Side-chain recognition between a minibinder and a hydrogenase expression/formation protein

The target is a hydrogenase expression/formation protein from Sulfolobaceae.

Target sequence: MCWAVPAKVISIDSDVMATVDLGGNTFKKVAIGVENLNKGDYVMVHAGVIIAKLSKEEVIENIKFIADQIRETAEIEGEDPDKAVNEYMSIMSGVLKELEGESNGR

Starting minibinder: HPPTKAQLLELKAELLRAGRELERQSGQQLRDLQAEHAAVVAAGKDPAKAARLAKRISINQMFMSLLRPAFKEAIAQIDRRIAEIDNQ

This is the structural model for those sequences.
């Protein structure tokens, strides 16, 4: 499935590349496709490009959307959908906890 | 640490190729979804499936609208960096 995923900007490596965390300390180098990107921003990544900046609310909404797609795919493939969703949510639990903490402190 | 001109040209070529292929794939997927949606609506037997297909169509269209300017901006930033190297 080729869909966009939320990520956090860990570093701005140059004016053309950044390193992002896709969740669970899965770091990827991606091209910068938006203006005014900063370390710590939440972003949408597709095909190796940052395609949008995301608010904290939008990150949560996108995680929920992806979990729904994972459930649907598992159901179609005859896999356990609850197990598949729980694995994804476990990987993203650190991101969700961080967003709650940042909201409280900002 | 900073990318060389050769690395920037290679990245630009890869992004142009990826962008063209994504536009082709997304266009084909949209046409396929629209055809399936029309067939399900015409049959009139599965409104839940029709609603899921309509949502997938909307999401596909939204991603296409985000992808084009992002790839254009990434290419533009690469071009600006190449111009800086050429002026050194």
């Amino acid at each position: 499935m080729c869909w966009a995923v939320p990520a956090k900007v860990i570093s701005i490596d140059s004016d053309v590349m950044a390193t992002v965390d896709l969740g669970g300390n899965t770091f990827k180098k991606v091209a910068i496709g938006v203006e005014n990107l900063n370390k710590g921003d939440y972003v949408m990544v597709h095909a190796g490009v940052i395609i949008a900046k995301l608010s904290k609310e939008e990150v949560i909404e996108n995680i929920k959307f992806i979990a729904d797609q994972i459930r649907e795919t598992a159901e179609i493939e005859g896999e356990d959908p609850d197990k598949a969703v729980n694995e994804y949510m476990s990987i993203m639990s650190g991101v969700l906890k961080e967003l709650e903490g940042e909201s409280n402190g900002r | 640490h900073p990318p060389t001109k050769a690395q920037l040209l290679e990245l630009k070529a890869e992004l142009l190729r990826a962008g063209r292929e994504l536009e082709r794939q997304s266009g084909q997927q949209l046409r396929d979804l629209q055809a399936e949606h029309a067939a399900v609506v015409a049959a009139g037997k599965d409104p839940a499936k029709a609603a899921r297909l309509a949502k997938r169509i909307s999401i596909n269209q939204m991603f296409m609208s985000l992808l084009r300017p992002a790839f254009k901006e990434a290419i533009a930033q690469i071009d600006r960096r190449i111009a800086e190297i050429d002026n050194q």

Every structure and every effect on binding described here comes from computational prediction, not from measurement.

The first variant makes the mutation A74W in the starting design, which serves as the reference until a variant outranks it. A74, in the binder's second helix, lightly brushes target residues A31, I32, G33 and V49. With A74W in place, predicted binding falls sharply. The variant cannot be placed on the target with confidence, so its contacts are unknown. The indole ring is probably too large for the space around the alanine, and the mutation is dropped.

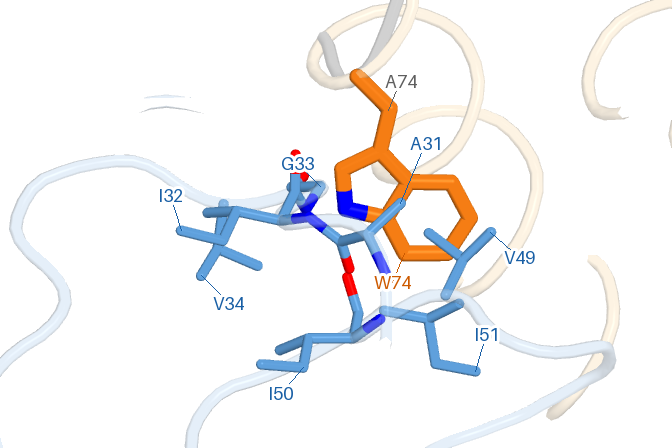
A74W laid onto the starting pose near target A31, I32, G33 and V49, with the old side chain gray, the new one orange and target residues blue. Here and below, any dashes link polar atoms that lie close in one sampled model; the text counts only contacts that most of the models share.

L67Y replaces a second-helix leucine that rests against target H46. The model indicates greatly improved binding to the target. The tyrosine lies against I51 in a target strand, and its longer, flat side chain plausibly covers this hydrophobic surface better than leucine can. The L67Y variant becomes the reference.

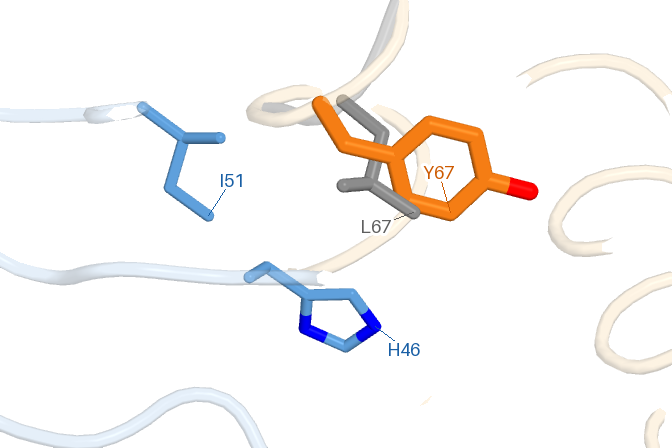
L67Y with target H46 and I51.

Q77L changes a glutamine farther along the same helix, which only grazes target D15 and V16. The mutant is predicted to bind the target about as well as the reference. Leucine finds a nonpolar partner in target I32, but the contact apparently brings no net benefit, and Q77 stays.

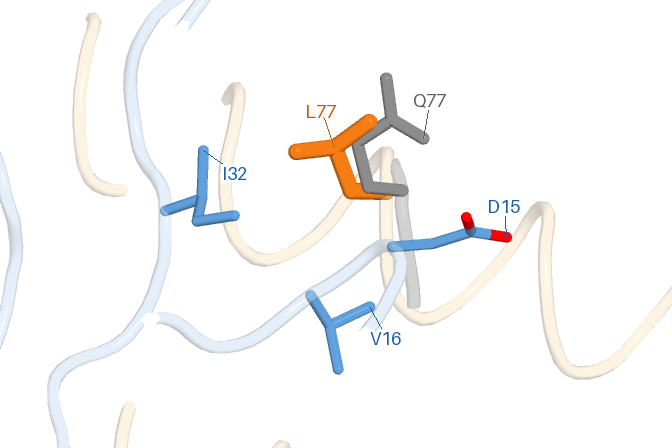
Q77L with target D15, V16 and I32.

A70S adds a hydroxyl to a second-helix alanine that sits against target G33 and I51. The modelled complex is likely looser than that of the reference. Serine keeps both contacts and hydrogen-bonds to the backbone of both residues. A hydroxyl must shed water to enter a close-fitting site, and the new bonds may not repay that cost. Alanine is retained.

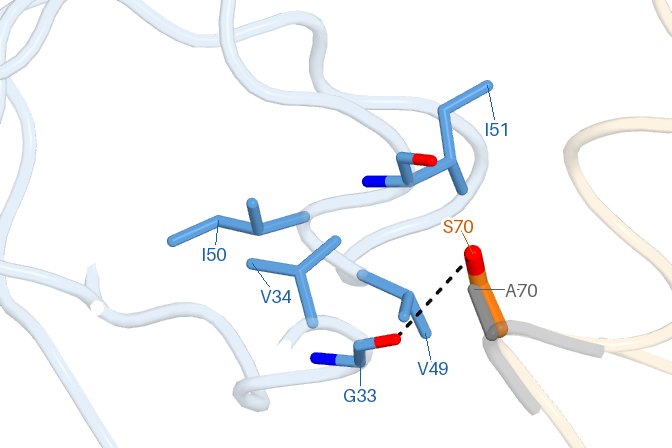
A70S with target G33, V34, V49, I50 and I51.

E73R reverses the charge of a second-helix glutamate that touches target G33 and lies near the similarly negative E35. With E73R in place, predicted binding rises. Arginine runs along target G33, V34 and E35 and forms a salt bridge with E35, so relief of charge repulsion is a likely cause. Elsewhere, binder R56 gains a salt bridge to target E72 and binder Y67 reaches target A47, while binder L8 and L11 leave target V16 and binder F71 leaves target V49. The reference is now L67Y+E73R.

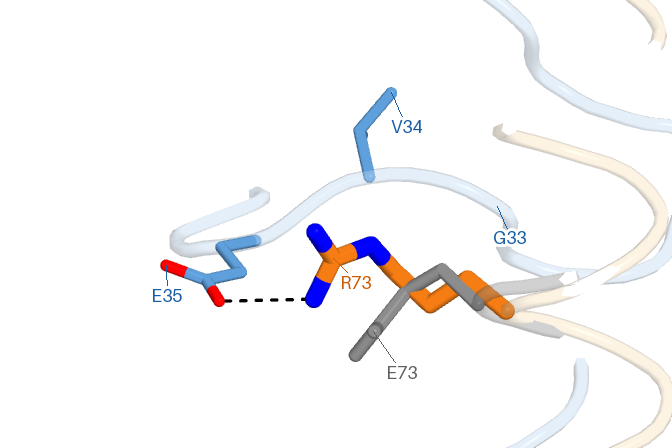
E73R with target G33, V34 and E35.

L11V shortens a leucine in the binder's first helix that leans on target M17. The model reports essentially unaltered binding. Valine still reaches M17, which suggests that a smaller aliphatic group suffices here. The reference keeps its leucine.

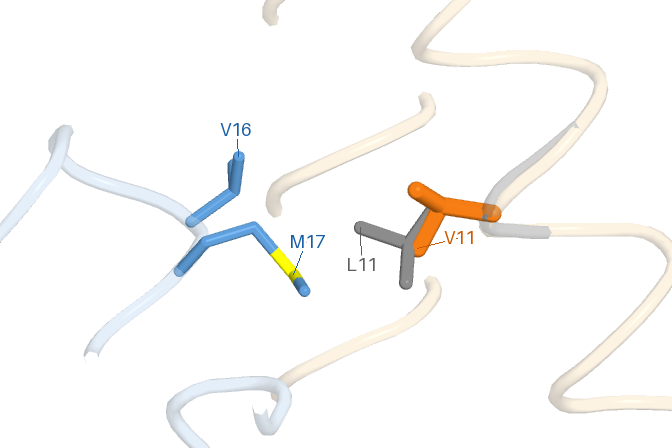
L11V with target V16 and M17.

R81G removes a side chain, late in the second helix, that lies against target D15 and forms a salt bridge with it. By prediction, the mutation makes little difference to how the binder holds the target. Glycine has no persistent target contact. Binder Q77 also loses a hydrogen bond to target D15, and binder R73 loses its contact and salt bridge with target E35. These polar pairings seem to add little, perhaps because water competes for them. R81 stays.

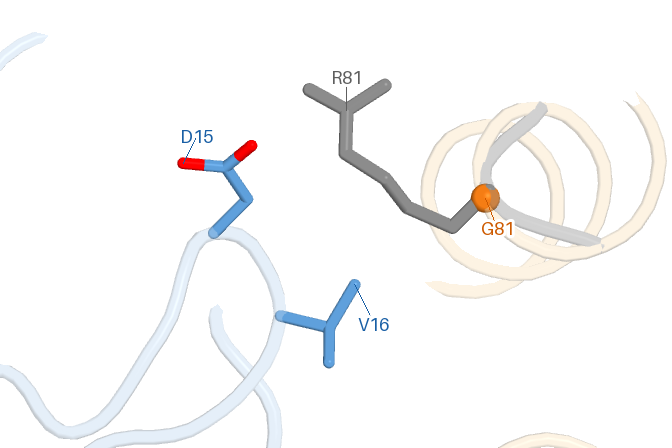
R81G with target D15 and V16.

L66Q puts an amide in place of a second-helix leucine that contacts target I51. The computed complex is likely about as tight as that of the reference. Glutamine maintains the contact with I51, although binder F63 parts from target F65. Position 66 appears not to need a fully nonpolar side chain, and the reference is unchanged.

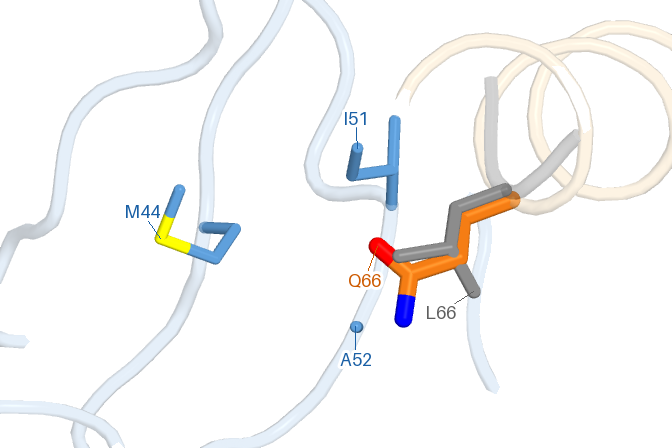
L66Q with target M44, I51 and A52.

R81Y exchanges the arginine paired with target D15 for an aromatic residue. With R81Y in place, computed binding falls. Tyrosine lies against target D15 and V16 without a salt bridge, and binder E84 comes near the like charge of D15. Binder L22, R56 and F63 lose their respective links to target A47, E72 and W3, while binder L66 and F71 gain contacts with target A52 and V49. Since glycine is tolerated, the missing D15 bridge is an unlikely explanation; the ring may instead shift how the binder sits. The mutation is dropped.

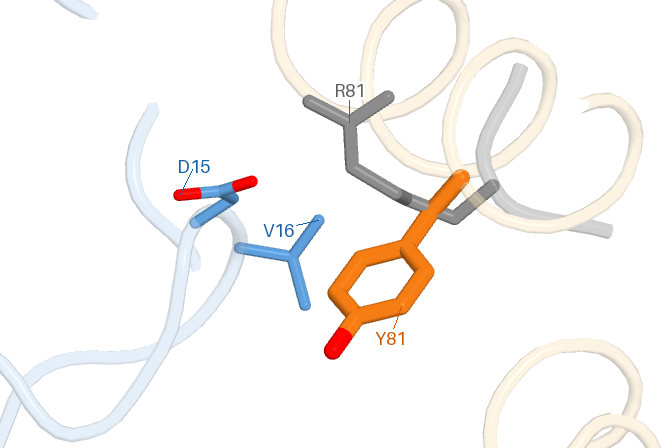
R81Y with target D15 and V16.

L15E introduces a negative charge where a first-helix leucine meets A31 in a target strand. The prediction is for roughly unaltered binding. Glutamate still touches A31, and binder L11 regains target V16. Its methylene groups may supply the contact while the carboxylate remains in water. L15 is kept.

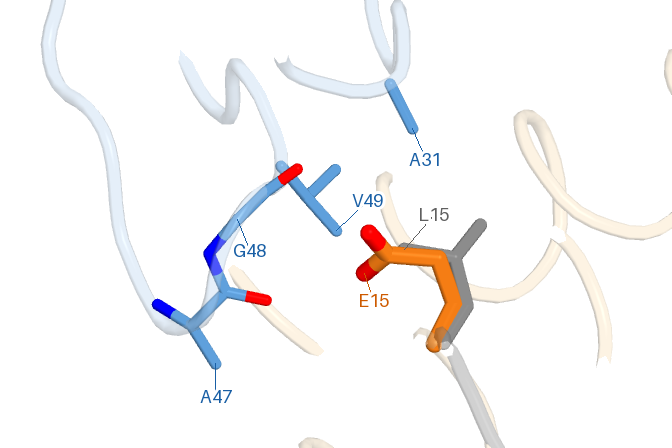
L15E with target A31, A47, G48 and V49.

L15Q replaces the same leucine, next to target A31, with a neutral polar residue. This variant is expected to bind the target much as the reference does. Glutamine preserves the A31 contact, binder L8 and L11 settle against target V16, and binder R73 loses its pairing with target E35. Polarity seems to matter little at position 15, and the reference stands.

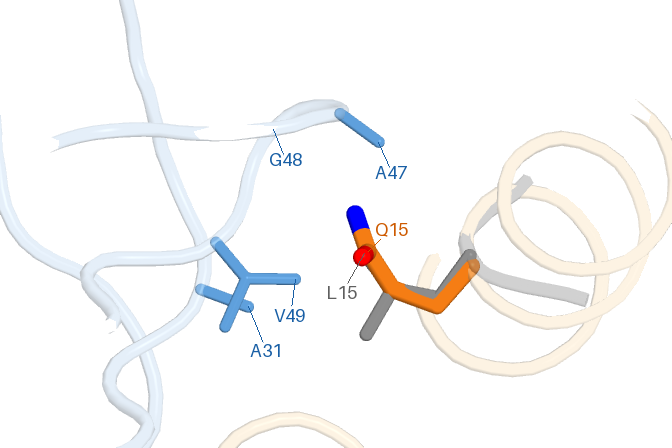
L15Q with target A31, A47, G48 and V49.

R81D turns the positive partner of target D15 into a negative one. The predicted complex is likely no different in strength from that of the reference. Aspartate sits near the like charge of D15, and binder L11 picks up target V16. Water may screen the repulsion, which would fit the view that charge at position 81 counts for little. The mutation is not carried forward.

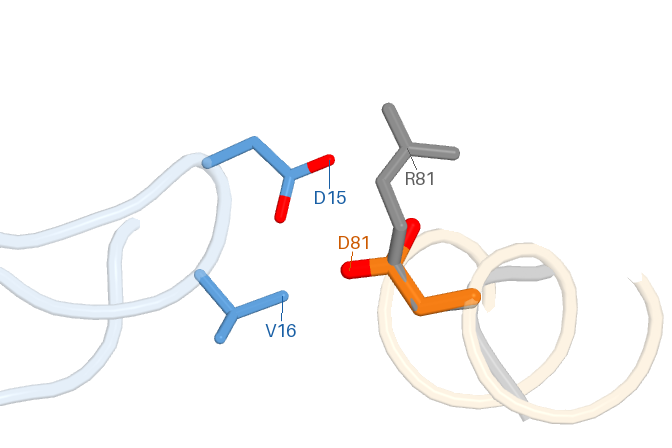
R81D with target D15 and V16.

A74V places a branched side chain where alanine skims target A31, I32, G33 and V49. With A74V in place, predicted binding stays about level. Valine makes fuller contact with target A31 and I32, while binder I78 loses target V16, so gain and loss may cancel. The site apparently has room for valine, though not for tryptophan. A74 remains.

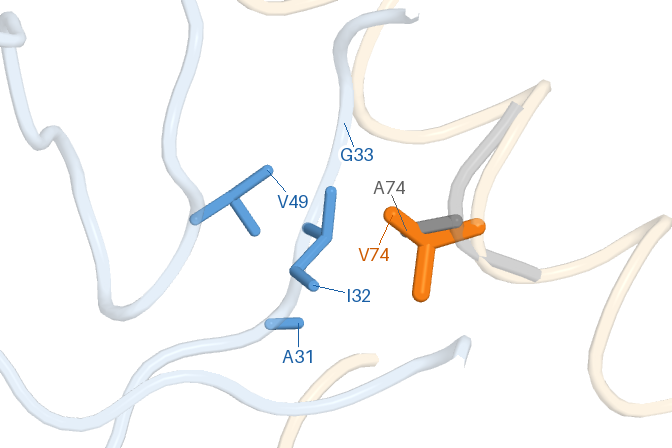
A74V with target A31, I32, G33 and V49.

H1S alters the binder's N-terminal loop residue, which makes only glancing contact with target D13. The model returns essentially unchanged binding. Serine is just as marginal a neighbor of D13, consistent with a position on the fringe of the interface. The histidine stays.

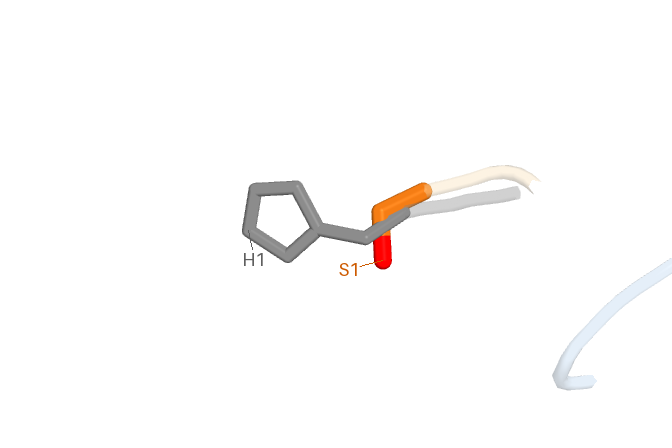
H1S, with no target residue close enough to be drawn.

M64G strips the side chain from a second-helix methionine that just reaches target H46. The mutation is predicted to make the binder bind the target worse. Glycine makes no lasting contact, binder F63 loses target W3 and F65, and binder L66 loses target I51, although binder F71 regains target V49. Because methionine makes so little direct contact, the effect is probably indirect: glycine favors helices poorly and may leave its neighbors less well supported. M64 is retained.

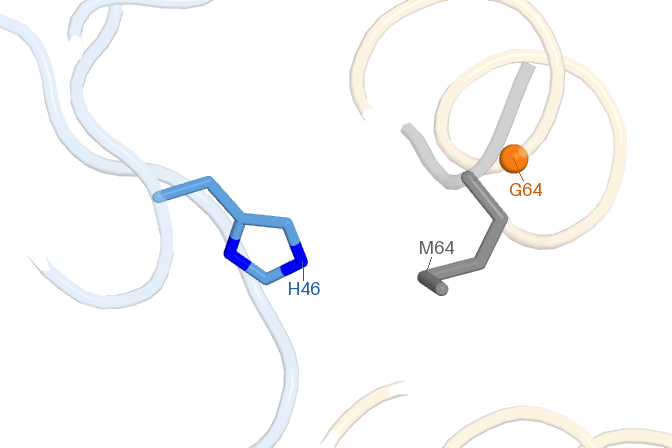
M64G with target H46.

Q77R replaces a glutamine that, in the present reference, hydrogen-bonds to target D15 and lies against D15 and V16. The modelled complex is likely neither tighter nor looser than before. Arginine bonds to the backbone of target D15 and V34, touches I32 and forms a salt bridge with E35, and binder L8 regains target V16. Binder R73, however, gives up target V34 and E35. One arginine seems largely to take over from the other, and Q77 is kept.

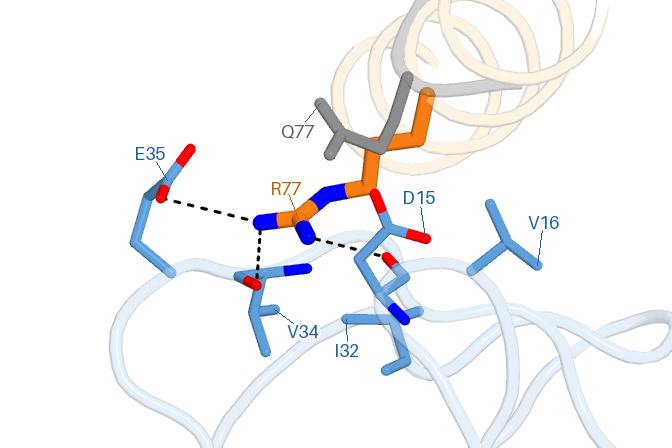
Q77R with target D15, V16, I32, V34 and E35.

F63I substitutes an aliphatic residue for a second-helix phenylalanine that contacts target W3, A4, M44 and F65. With F63I in place, expected binding holds roughly steady. Isoleucine touches target A4 and H46 and forgoes the ring's other partners. The aromatic contacts are apparently worth less than their extent suggests. The reference does not change.

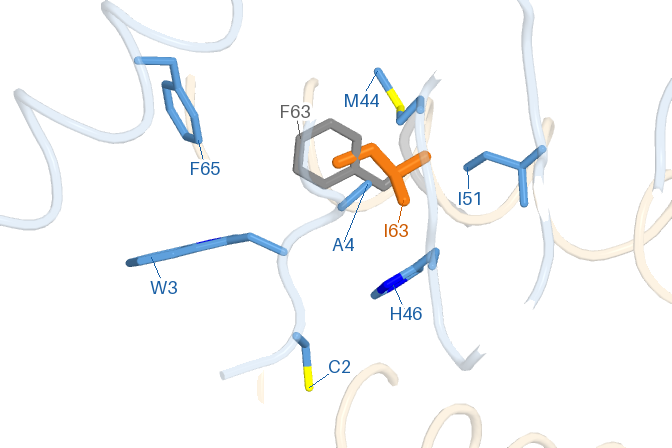
F63I with target W3, A4, M44, H46 and F65.

L15F puts an aromatic ring in place of the first-helix leucine beside target A31. The model indicates severely impaired binding. Phenylalanine reaches target G48 and V49 as well as A31, but binder L22 and Y67 lose target A47, and binder F63 loses target W3. As glutamate and glutamine are both accepted here, the likely problem is rigid bulk that props the binder away from other contacts. The mutation is dropped.

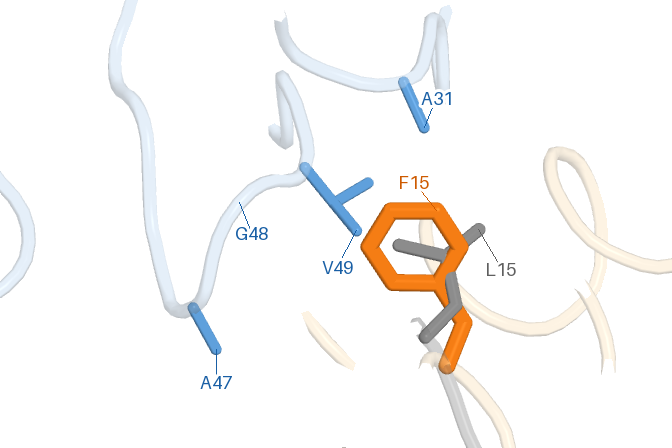
L15F with target A31, A47, G48 and V49.

F63Q puts a polar side chain where phenylalanine meets target W3, A4, M44 and F65. By prediction, the mutation makes the binder bind the target better. Glutamine stays against target A4 and M44 and hydrogen-bonds to the A4 backbone. Binder Q29 gains target W3 and binder L8 and L11 regain target V16, while binder Y67 loses target A47. Neither phenylalanine nor isoleucine can form the side-chain hydrogen bond, which makes it a plausible source of the gain. F63Q is carried forward.

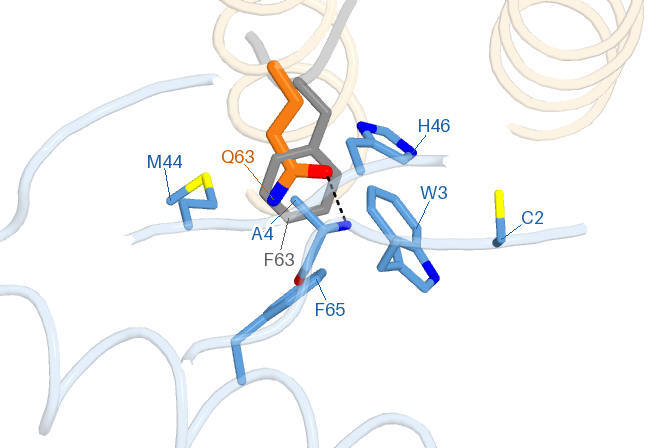
F63Q with target W3, A4, M44, H46 and F65.

The best design of the series is F63Q+L67Y+E73R. It ranks far above the start in predicted binding, and its interface is modelled with confidence.

Final sequence: HPPTKAQLLELKAELLRAGRELERQSGQQLRDLQAEHAAVVAAGKDPAKAARLAKRISINQMQMSLYRPAFKRAIAQIDRRIAEIDNQ

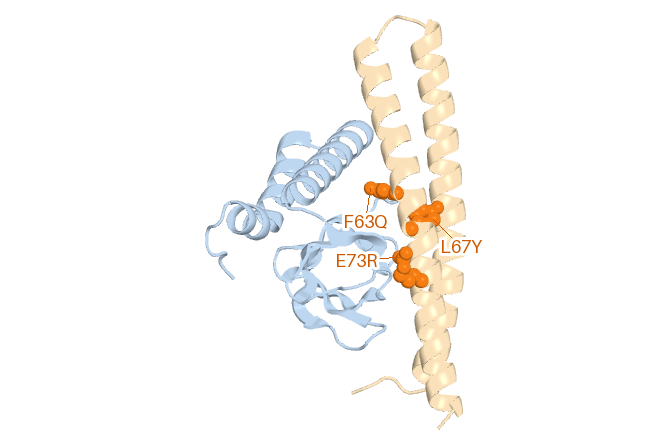
The final complex, with the target pale blue, the binder pale orange and the side chains changed by F63Q+L67Y+E73R as orange spheres.

Against this target, the predictions favor a binder whose second helix combines close nonpolar fit with selected polar contacts. They favor tyrosine at position 67, against target H46 and I51, and alanine at 70, against target G33 and I51. Glutamine suits position 63, where it can bond to the backbone of target A4. At 73, arginine is preferred to glutamate. In the final model it bonds to the backbone of target G33 and has no salt bridge with E35, so avoiding repulsion may matter more than forming an ion pair.

Around this center, binder L8, L11 and I78 cover target V16, binder L22 meets target H46 and A47, and binder F71 meets target V49. Binder Q29, L33, I59 and N60 gather around target W3, and binder R56 pairs with target E72. Of these supporting positions only 11 is varied, so the importance of the others rests on the modelled contacts alone.

The predictions disfavor large rings at binder positions 15 and 74 most strongly, and also tyrosine at 81, serine at 70 and glycine at 64. They are indifferent to the substitutions made at 1, 11, 66 and 77, and to the sign of the charge at 81. An added contact or hydrogen bond is not enough in itself: the side chains they favor appear to fit the available space while leaving the binder well seated.